# Mutating a nanobody against an ABM domain protein

The target is a small protein containing an ABM (antibiotic biosynthesis monooxygenase) domain. Its binding site combines a helical surface, mixing polar and hydrophobic side chains, with neighboring strands and a loop.

Target sequence: MISITAIIKSKQENIEQVRNMVHHLVTETRKEDACIRYDLHTAENVFIIWEEWKDQAGLDIHNNQSYLQDFITKSETLTASPIQVYKTIQSL

Starting nanobody: QVQLQESGGGLVQAGGSLRLSCAASGGNLGLYTMAWFRQAPGKAREFAAGIRGRDGSTDYEDSVKGRFTISRDNAKNTMYLQMNSLKPEDTAVYYCAAVFPFIGDHLSSDDIYDYWGKGTQVTVSS

Here is the predicted structure of the unmutated complex.
């Protein structure tokens, strides 16, 4: 099982566009068989996703999905900073 | 799934040049962060050069800066390392590595990379 936290910070003027794009991303990602968890949390212009994946093979499939690559490409000019992604392990 | 294969290694005299290639399969690596690492006999594997998937920005180990150039051809799903002004101390096995999504800004940390090639030998004779 692979745990990931992604942080997407929108430019202020783009919040609604980024929100719609992130909602679509969550909807499509949850359809993937290897997706155990894809929980979205929002604070104003910051979108945070906690992800859990069955294995690397499933995550590889996700990383090559056209809807994810479209999201990354389109979001490049909409975010205030580069998208941050962390592979995590449960601590305490 | 994602597999990396290095090529272009060989024997070259000091002052010479080589171009290494890292061909990727099993995924489109255009958005991946990729890097070259090298391991000399009896030494730890060390970072040589990296290229970020998002903006194509590059970073180099000080000892290769100005002599090595990392680049990427997304249409061919291939990363390159142009190595000029080669020195005997550049002798090593060279590995390509990749990671997705955009993890970290510290390209030199070898533990962030999920995918590794098997390596290609570069030998620089004096």
């Amino acid at each position: 099982m692979i745990s990931i936290t992604a942080i997407i910070k929108s430019k202020q003027e783009n919040i609604e566009q980024v929100r719609n794009m992130v909602h679509h991303l969550v909807t499509e990602t949850r359809k993937e068989d290897a997706c155990i968890r894809y929980d979205l949390h929002t604070a104003e212009n910051v979108f945070i996703i906690w992800e859990e994946w069955k294995d690397q093979a499933g995550l590889d499939i996700h990383n090559n999905q056209s809807y994810l690559q479209d999201f990354i490409t389109k979001s490049e000019t909409l975010t205030a900073s580069p998208i941050q992604v962390y592979k995590t392990i449960q601590s305490l | 799934q994602v597999q990396l294969q290095e090529s272009g290694g060989g024997l070259v005299q000091a002052g010479g040049s080589l171009r290494l290639s890292c061909a990727a399969s099993g995924g489109n690596l255009g958005l991946y962060t990729m890097a070259w690492f090298r391991q000399a006999p009896g030494k730890a594997r060390e970072f040589a050069a990296g290229i970020r998937g998002r903006d194509g920005s590059t970073d180099y180990e000080d000892s290769v800066k100005g002599r090595f150039t990392i680049s990427r051809d997304n249409a061919k799903n291939t990363m390159y390392l142009q190595m000029n002004s080669l020195k005997p101390e550049d002798t090593a096995v060279y590995y390509c590595a990749a990671v997705f999504p955009f993890i970290g800004d510290h390209l030199s940390s070898d533990d962030i990379y999920d995918y590794w090639g098997k390596g290609t030998q570069v030998t620089v004779s004096s």

Everything said here about structure and binding comes from computer prediction, not measurement. Numbering runs sequentially along each chain, without an antibody scheme. Mutations are always in the binder, and each round is compared with the working design, the best one so far.

## Round 1: F100N + Y115K

In CDR3, F100 rests against target N63, L68 and I72, while Y115 hydrogen-bonds to target Q56 and D60. According to the prediction, F100N + Y115K makes the binder worse at holding the target. No reliable pose emerges, so the starting design stays. Losing both rings probably costs more than a lysine near D60 could repay.

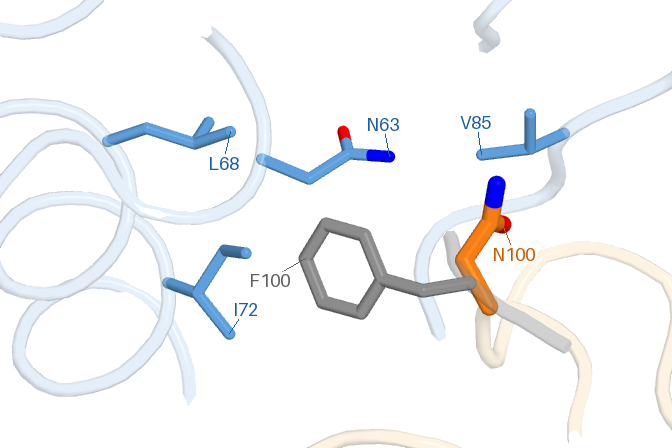
F100N laid onto the earlier pose near target N63, L68 and I72, with the old side chain gray, the new one orange and target residues blue. The close-ups each come from a single predicted structure, whose polar contacts are dashed; only those that persist from model to model count as bonds in the text.

## Round 2: R54V + F100L

R54 in CDR2 hydrogen-bonds to the backbone of target E76 and touches P82; F100 lies against the helical surface. This variant is predicted to perform worse than the working design and is dropped. Its placement is uncertain. Valine lacks arginine's reach and side-chain donors, and leucine may cover less surface than phenylalanine.

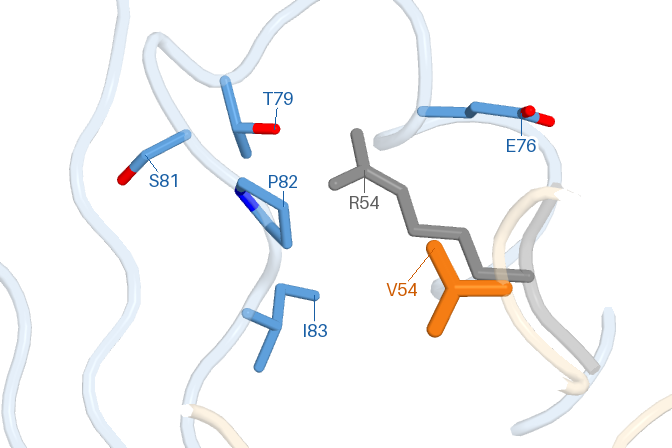
R54V laid onto the earlier pose near target E76 and P82.

## Round 3: D114N + Y115L

D114 in CDR3 forms a salt bridge with target K87, and Y115 bonds to Q56 and D60. The binder with D114N + Y115L should bind less avidly than the working design, by prediction. It finds no dependable pose and is discarded. Removing a charge and a hydroxyl together plausibly loosens this polar edge.

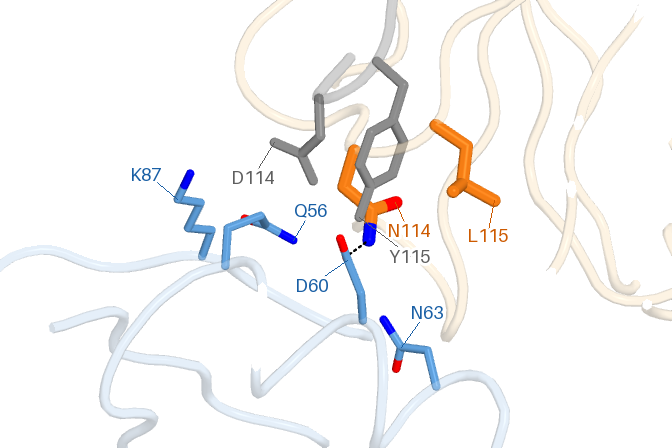
D114N + Y115L with target Q56, D60 and K87.

## Round 4: L31K + Y32F

In CDR1, L31 leans on target Q69 and I72, while Y32 only grazes N63 and N64. The prediction has this pair weakening the binder's hold, so neither is kept. The complex is too uncertain to read, though a charge beside hydrophobic I72 could be costly.

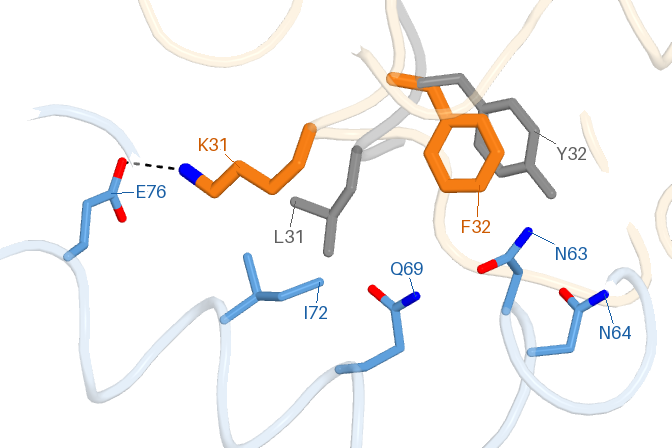
L31K + Y32F with target N63, N64, Q69 and I72.

## Round 5: F100L + G104P

F100 covers target N63, L68 and I72; G104, also in CDR3, brushes V85. The modelled variant does worse than the working design and is set aside, with no clear pose. Besides the lost ring, proline may forbid a backbone shape that glycine allows.

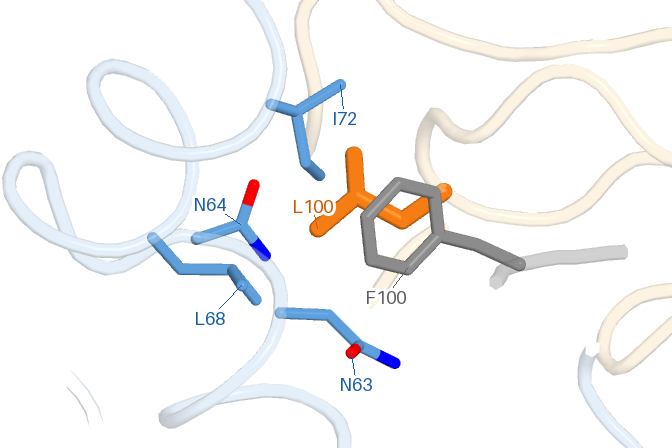
F100L with target N63, L68 and I72.

## Round 6: P101K + I103F

Both CDR3 residues, P101 and I103, contact V85 on a target strand. This binder is expected to bind less avidly, and the working design stands. No trustworthy pose results. Trading a rigid proline for a flexible, charged lysine may unsettle the loop, but the two effects cannot be separated.

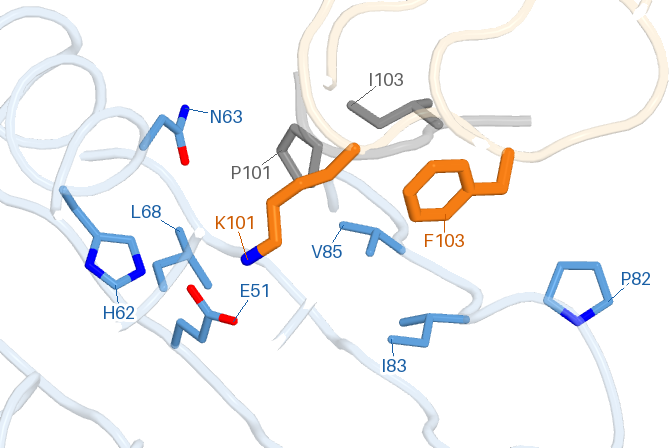
P101K + I103F laid onto the earlier pose near target I83 and V85.

## Round 7: N28S + D114M

N28 in CDR1 lightly touches target N64 and Q69, and D114 pairs with K87. According to the prediction, these mutations leave the binder worse at holding the target, so they are dropped. The pose is unresolved. Methionine cannot form a salt bridge, which makes it the likelier culprit.

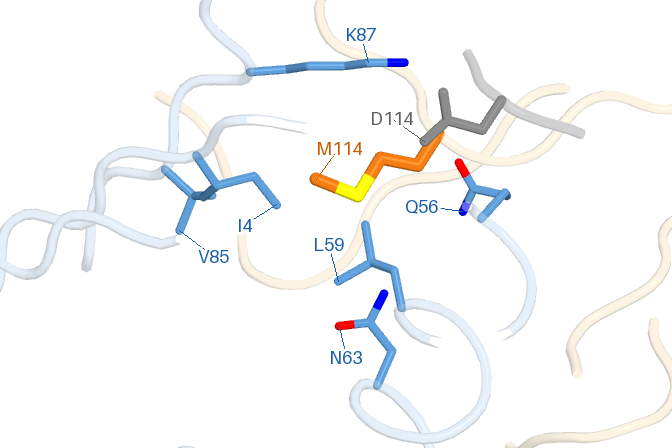
D114M with target I4, V85 and K87.

## Round 8: Y32E + F100L

Y32 skims target N63 and N64, close to where F100 meets N63, L68 and I72. Computed performance falls below the working design's, and the pair is discarded without a credible pose. F100L has now lost with different partners, suggesting that hydrophobicity alone is insufficient there.

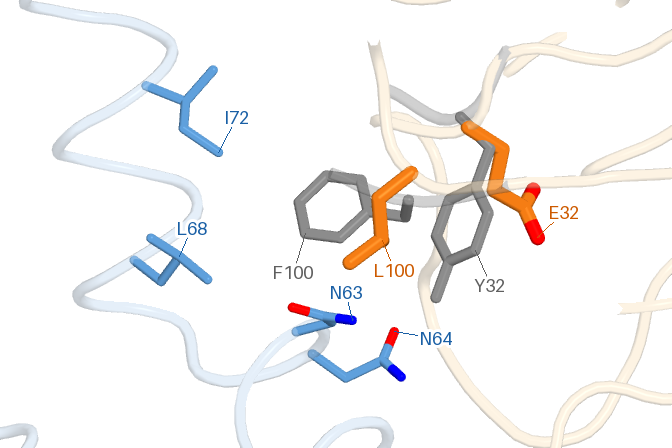
Y32E + F100L laid onto the earlier pose near target N63, N64, L68 and I72.

## Round 9: Y32F + R54D

Y32 sits at the fringe of target N63 and N64, while R54 reaches E76 and P82. Predicted binding is less avid than the working design's, so neither mutation stays. The binder cannot be placed with confidence. Aspartate might be repelled by E76, although the missing tyrosine hydroxyl could also matter.

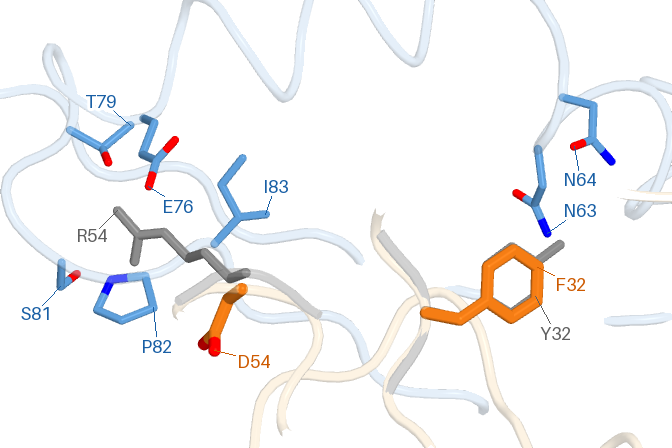
Y32F + R54D laid onto the earlier pose near target N63, N64, E76 and P82.

## Round 10: G27Q + D114N

G27 in CDR1 makes marginal contact with target N64, and D114 bridges to K87. The prediction says this binder holds the target less well, and it is not kept. Again the pose is indeterminate. Asparagine has roughly aspartate's shape without its charge, hinting that the charge matters.

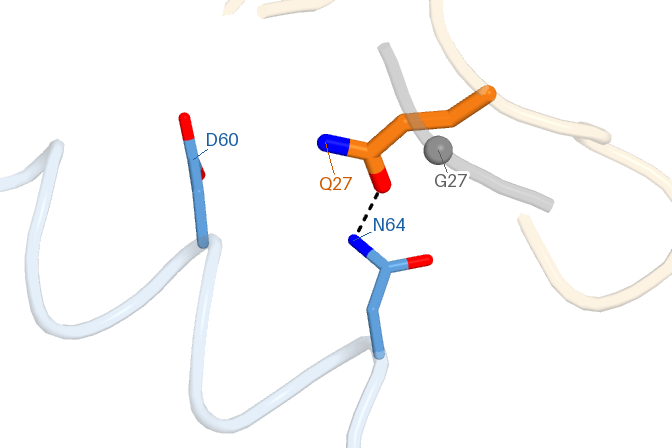
G27Q with target D60 and N64.

## Round 11: L31V + Y115V

L31 contacts target Q69 and I72, and Y115 bonds to Q56 and D60. The variant is predicted to underperform the working design and is dropped. No convincing complex forms, perhaps because the shorter valines cannot reach those partners.

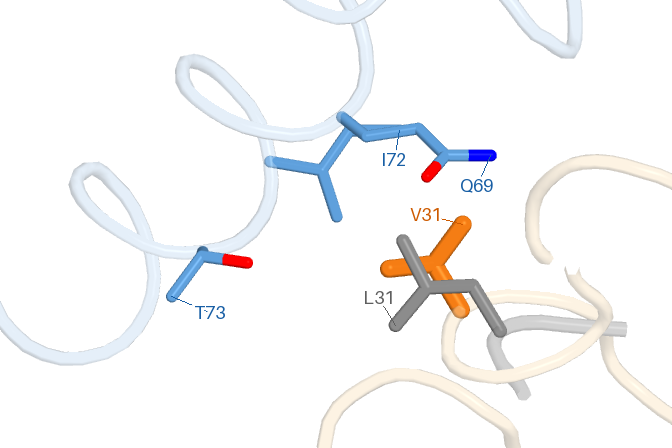
L31V with target Q69, I72 and T73.

## Round 12: L31F + G53A

L31 lies against target Q69 and I72, whereas G53 in CDR2 has no consistent target contact. The binder with L31F + G53A is expected to bind more avidly, and it becomes the working design.

F31 keeps leucine's partners, and A53 stays off the target. Elsewhere, binder G26 gains a backbone hydrogen bond to target N64, and binder R54 a salt bridge with E76. The broader ring may seat CDR1 better, or alanine may steady CDR2; neither is tested alone.

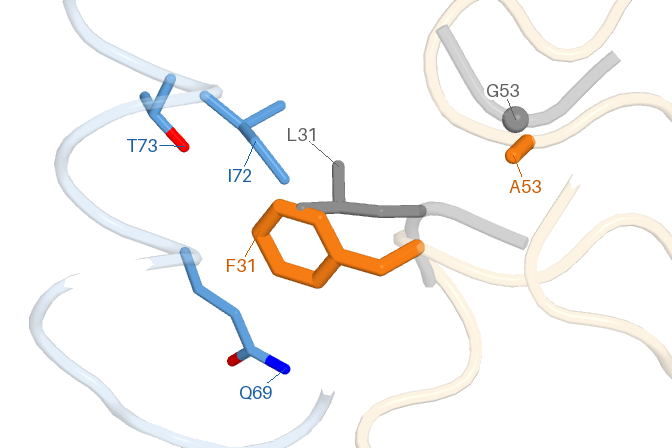
L31F + G53A with target Q69, I72 and T73.

## Round 13: G26Y + I103F

G26 in CDR1 bonds through its backbone to target N64. I103 now contacts target Q84 and Y86 and shares a backbone hydrogen bond with V85. According to the prediction, G26Y + I103F improves the binder's hold, and both are carried forward.

Y26 settles against D60 and N64, while binder N28 gains hydrogen bonds to N64 and Q69. F103 has no steady contact. The added CDR1 surface seems the better explanation, though I103F could act indirectly.

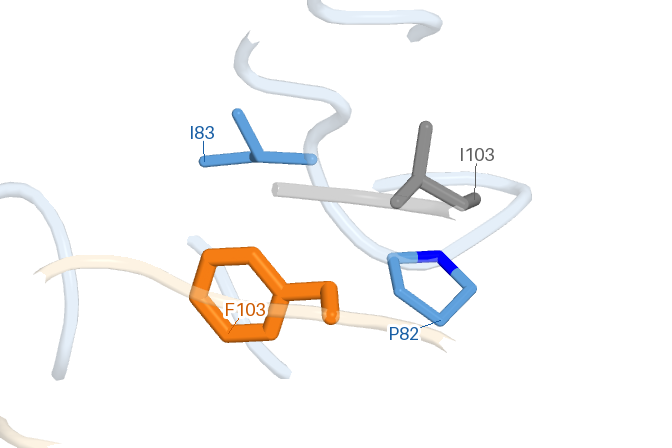
I103F near target P82 and I83, with the old binder laid onto the new pose.

## Round 14: F100V + Y115L

F100 now contacts target N63, and Y115 still bonds to Q56 and D60. This variant is predicted to perform far worse than the working design and is discarded. It has no reliable pose, suggesting that the revised CDR1 cannot compensate for losing both CDR3 rings.

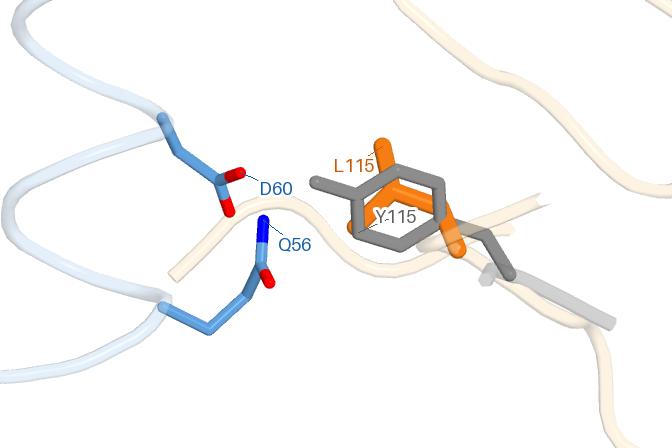
Y115L with target Q56 and D60.

## Round 15: Y26G + F100P

Y26 lies across target D60 and N64, and F100 against N63. The binder with Y26G + F100P is expected to bind far less avidly, so the working design stays. Its position is undefined. Glycine was workable at 26 earlier, so proline, which removes the aromatic ring and constrains CDR3, probably accounts for much of the drop.

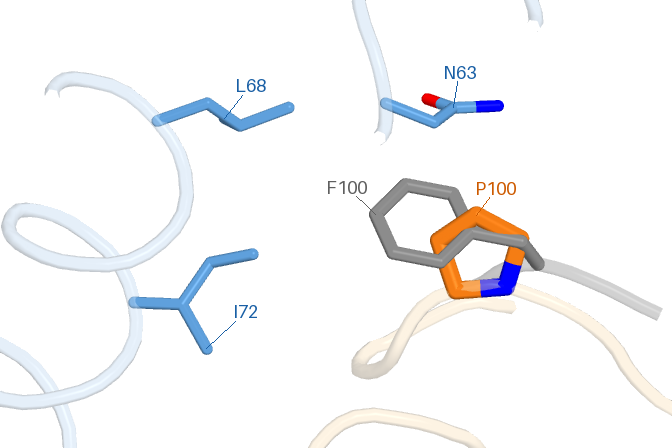
F100P with target N63, L68 and I72.

## Round 16: F31Y + Y115D

F31 touches target Q69 and I72; Y115 bonds to Q56 and D60. The prediction makes this binder worse at holding the target, and both mutations are dropped.

Y31 keeps the ring's contacts and adds a hydrogen bond to T73, but D115 puts a negative charge beside target D60. That repulsion, with the lost tyrosine bonds, likely outweighs any benefit at 31.

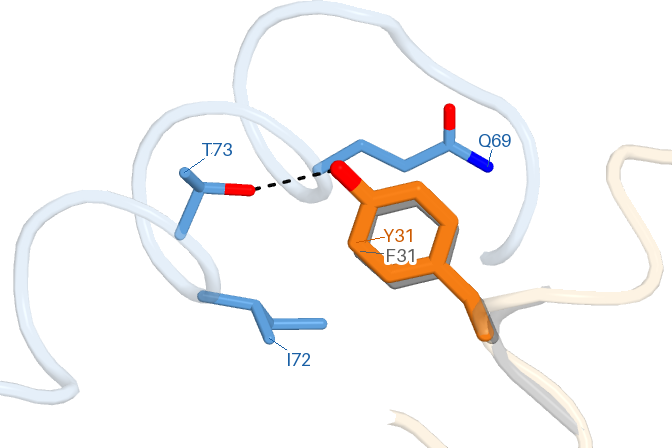
F31Y with target Q69, I72 and T73.

## Round 17: T33N + D114E

T33 in CDR1 has no regular target contact, and D114 pairs with target K87. The variant is predicted to outperform the working design and replaces it.

E114 retains the salt bridge, and N33 remains off the target. Binder F102 gains contact with I72 and I83, F31 trades I72 for N64, and N28 loses its bond to Q69. Glutamate's extra length may let CDR3 shift while keeping the charge pair, but an indirect role for N33 is possible.

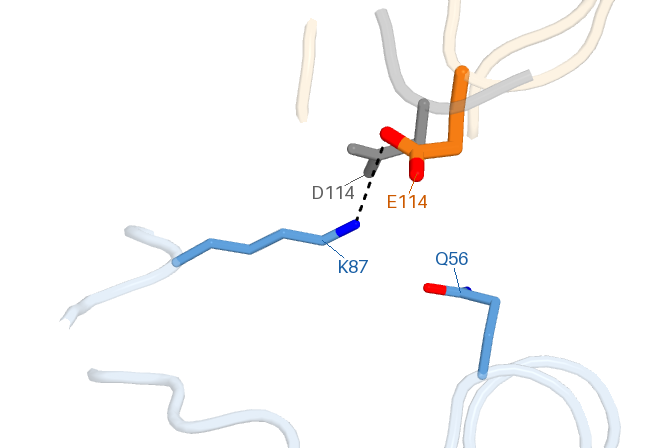
D114E with target Q56 and K87.

## The final design

The best design carries G26Y + L31F + T33N + G53A + I103F + D114E. It is predicted to bind far better than the start, with moderate confidence in the interface.

Final sequence: QVQLQESGGGLVQAGGSLRLSCAASYGNLGFYNMAWFRQAPGKAREFAAGIRARDGSTDYEDSVKGRFTISRDNAKNTMYLQMNSLKPEDTAVYYCAAVFPFFGDHLSSDDIYEYWGKGTQVTVSS

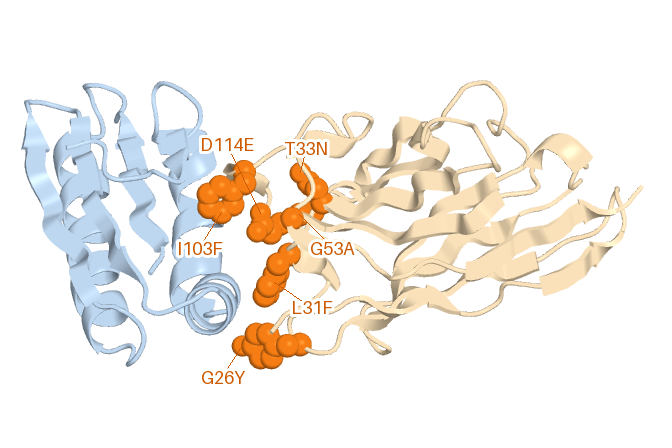
The whole final complex, with the target pale blue, the binder pale orange and side chains that differ from the start as orange spheres.

## What this target wants

The predictions favor aromatic side chains across the site. In the final model, binder Y26 covers target D60, I61 and N64, F31 meets N64 and Q69, and F100 meets N63 and I72. F102 spans I72, I83 and V85, and F103 now reaches I4, V85 and K87.

They also favor matched polar partners: an acid at binder 114 for target K87, tyrosine at 115 for Q56 and D60, and arginine at 54 for E76, Q69 and T73. Binder Y32 and the N28 backbone hydrogen-bond to N64, while the backbones of framework Q1 and V2 bond to D60.

Since mutations always came in pairs, individual assignments remain inferences. Still, the predictions argue against replacing F100 or Y115 with nonaromatic residues, neutralizing position 114, or placing acids beside target D60 or E76.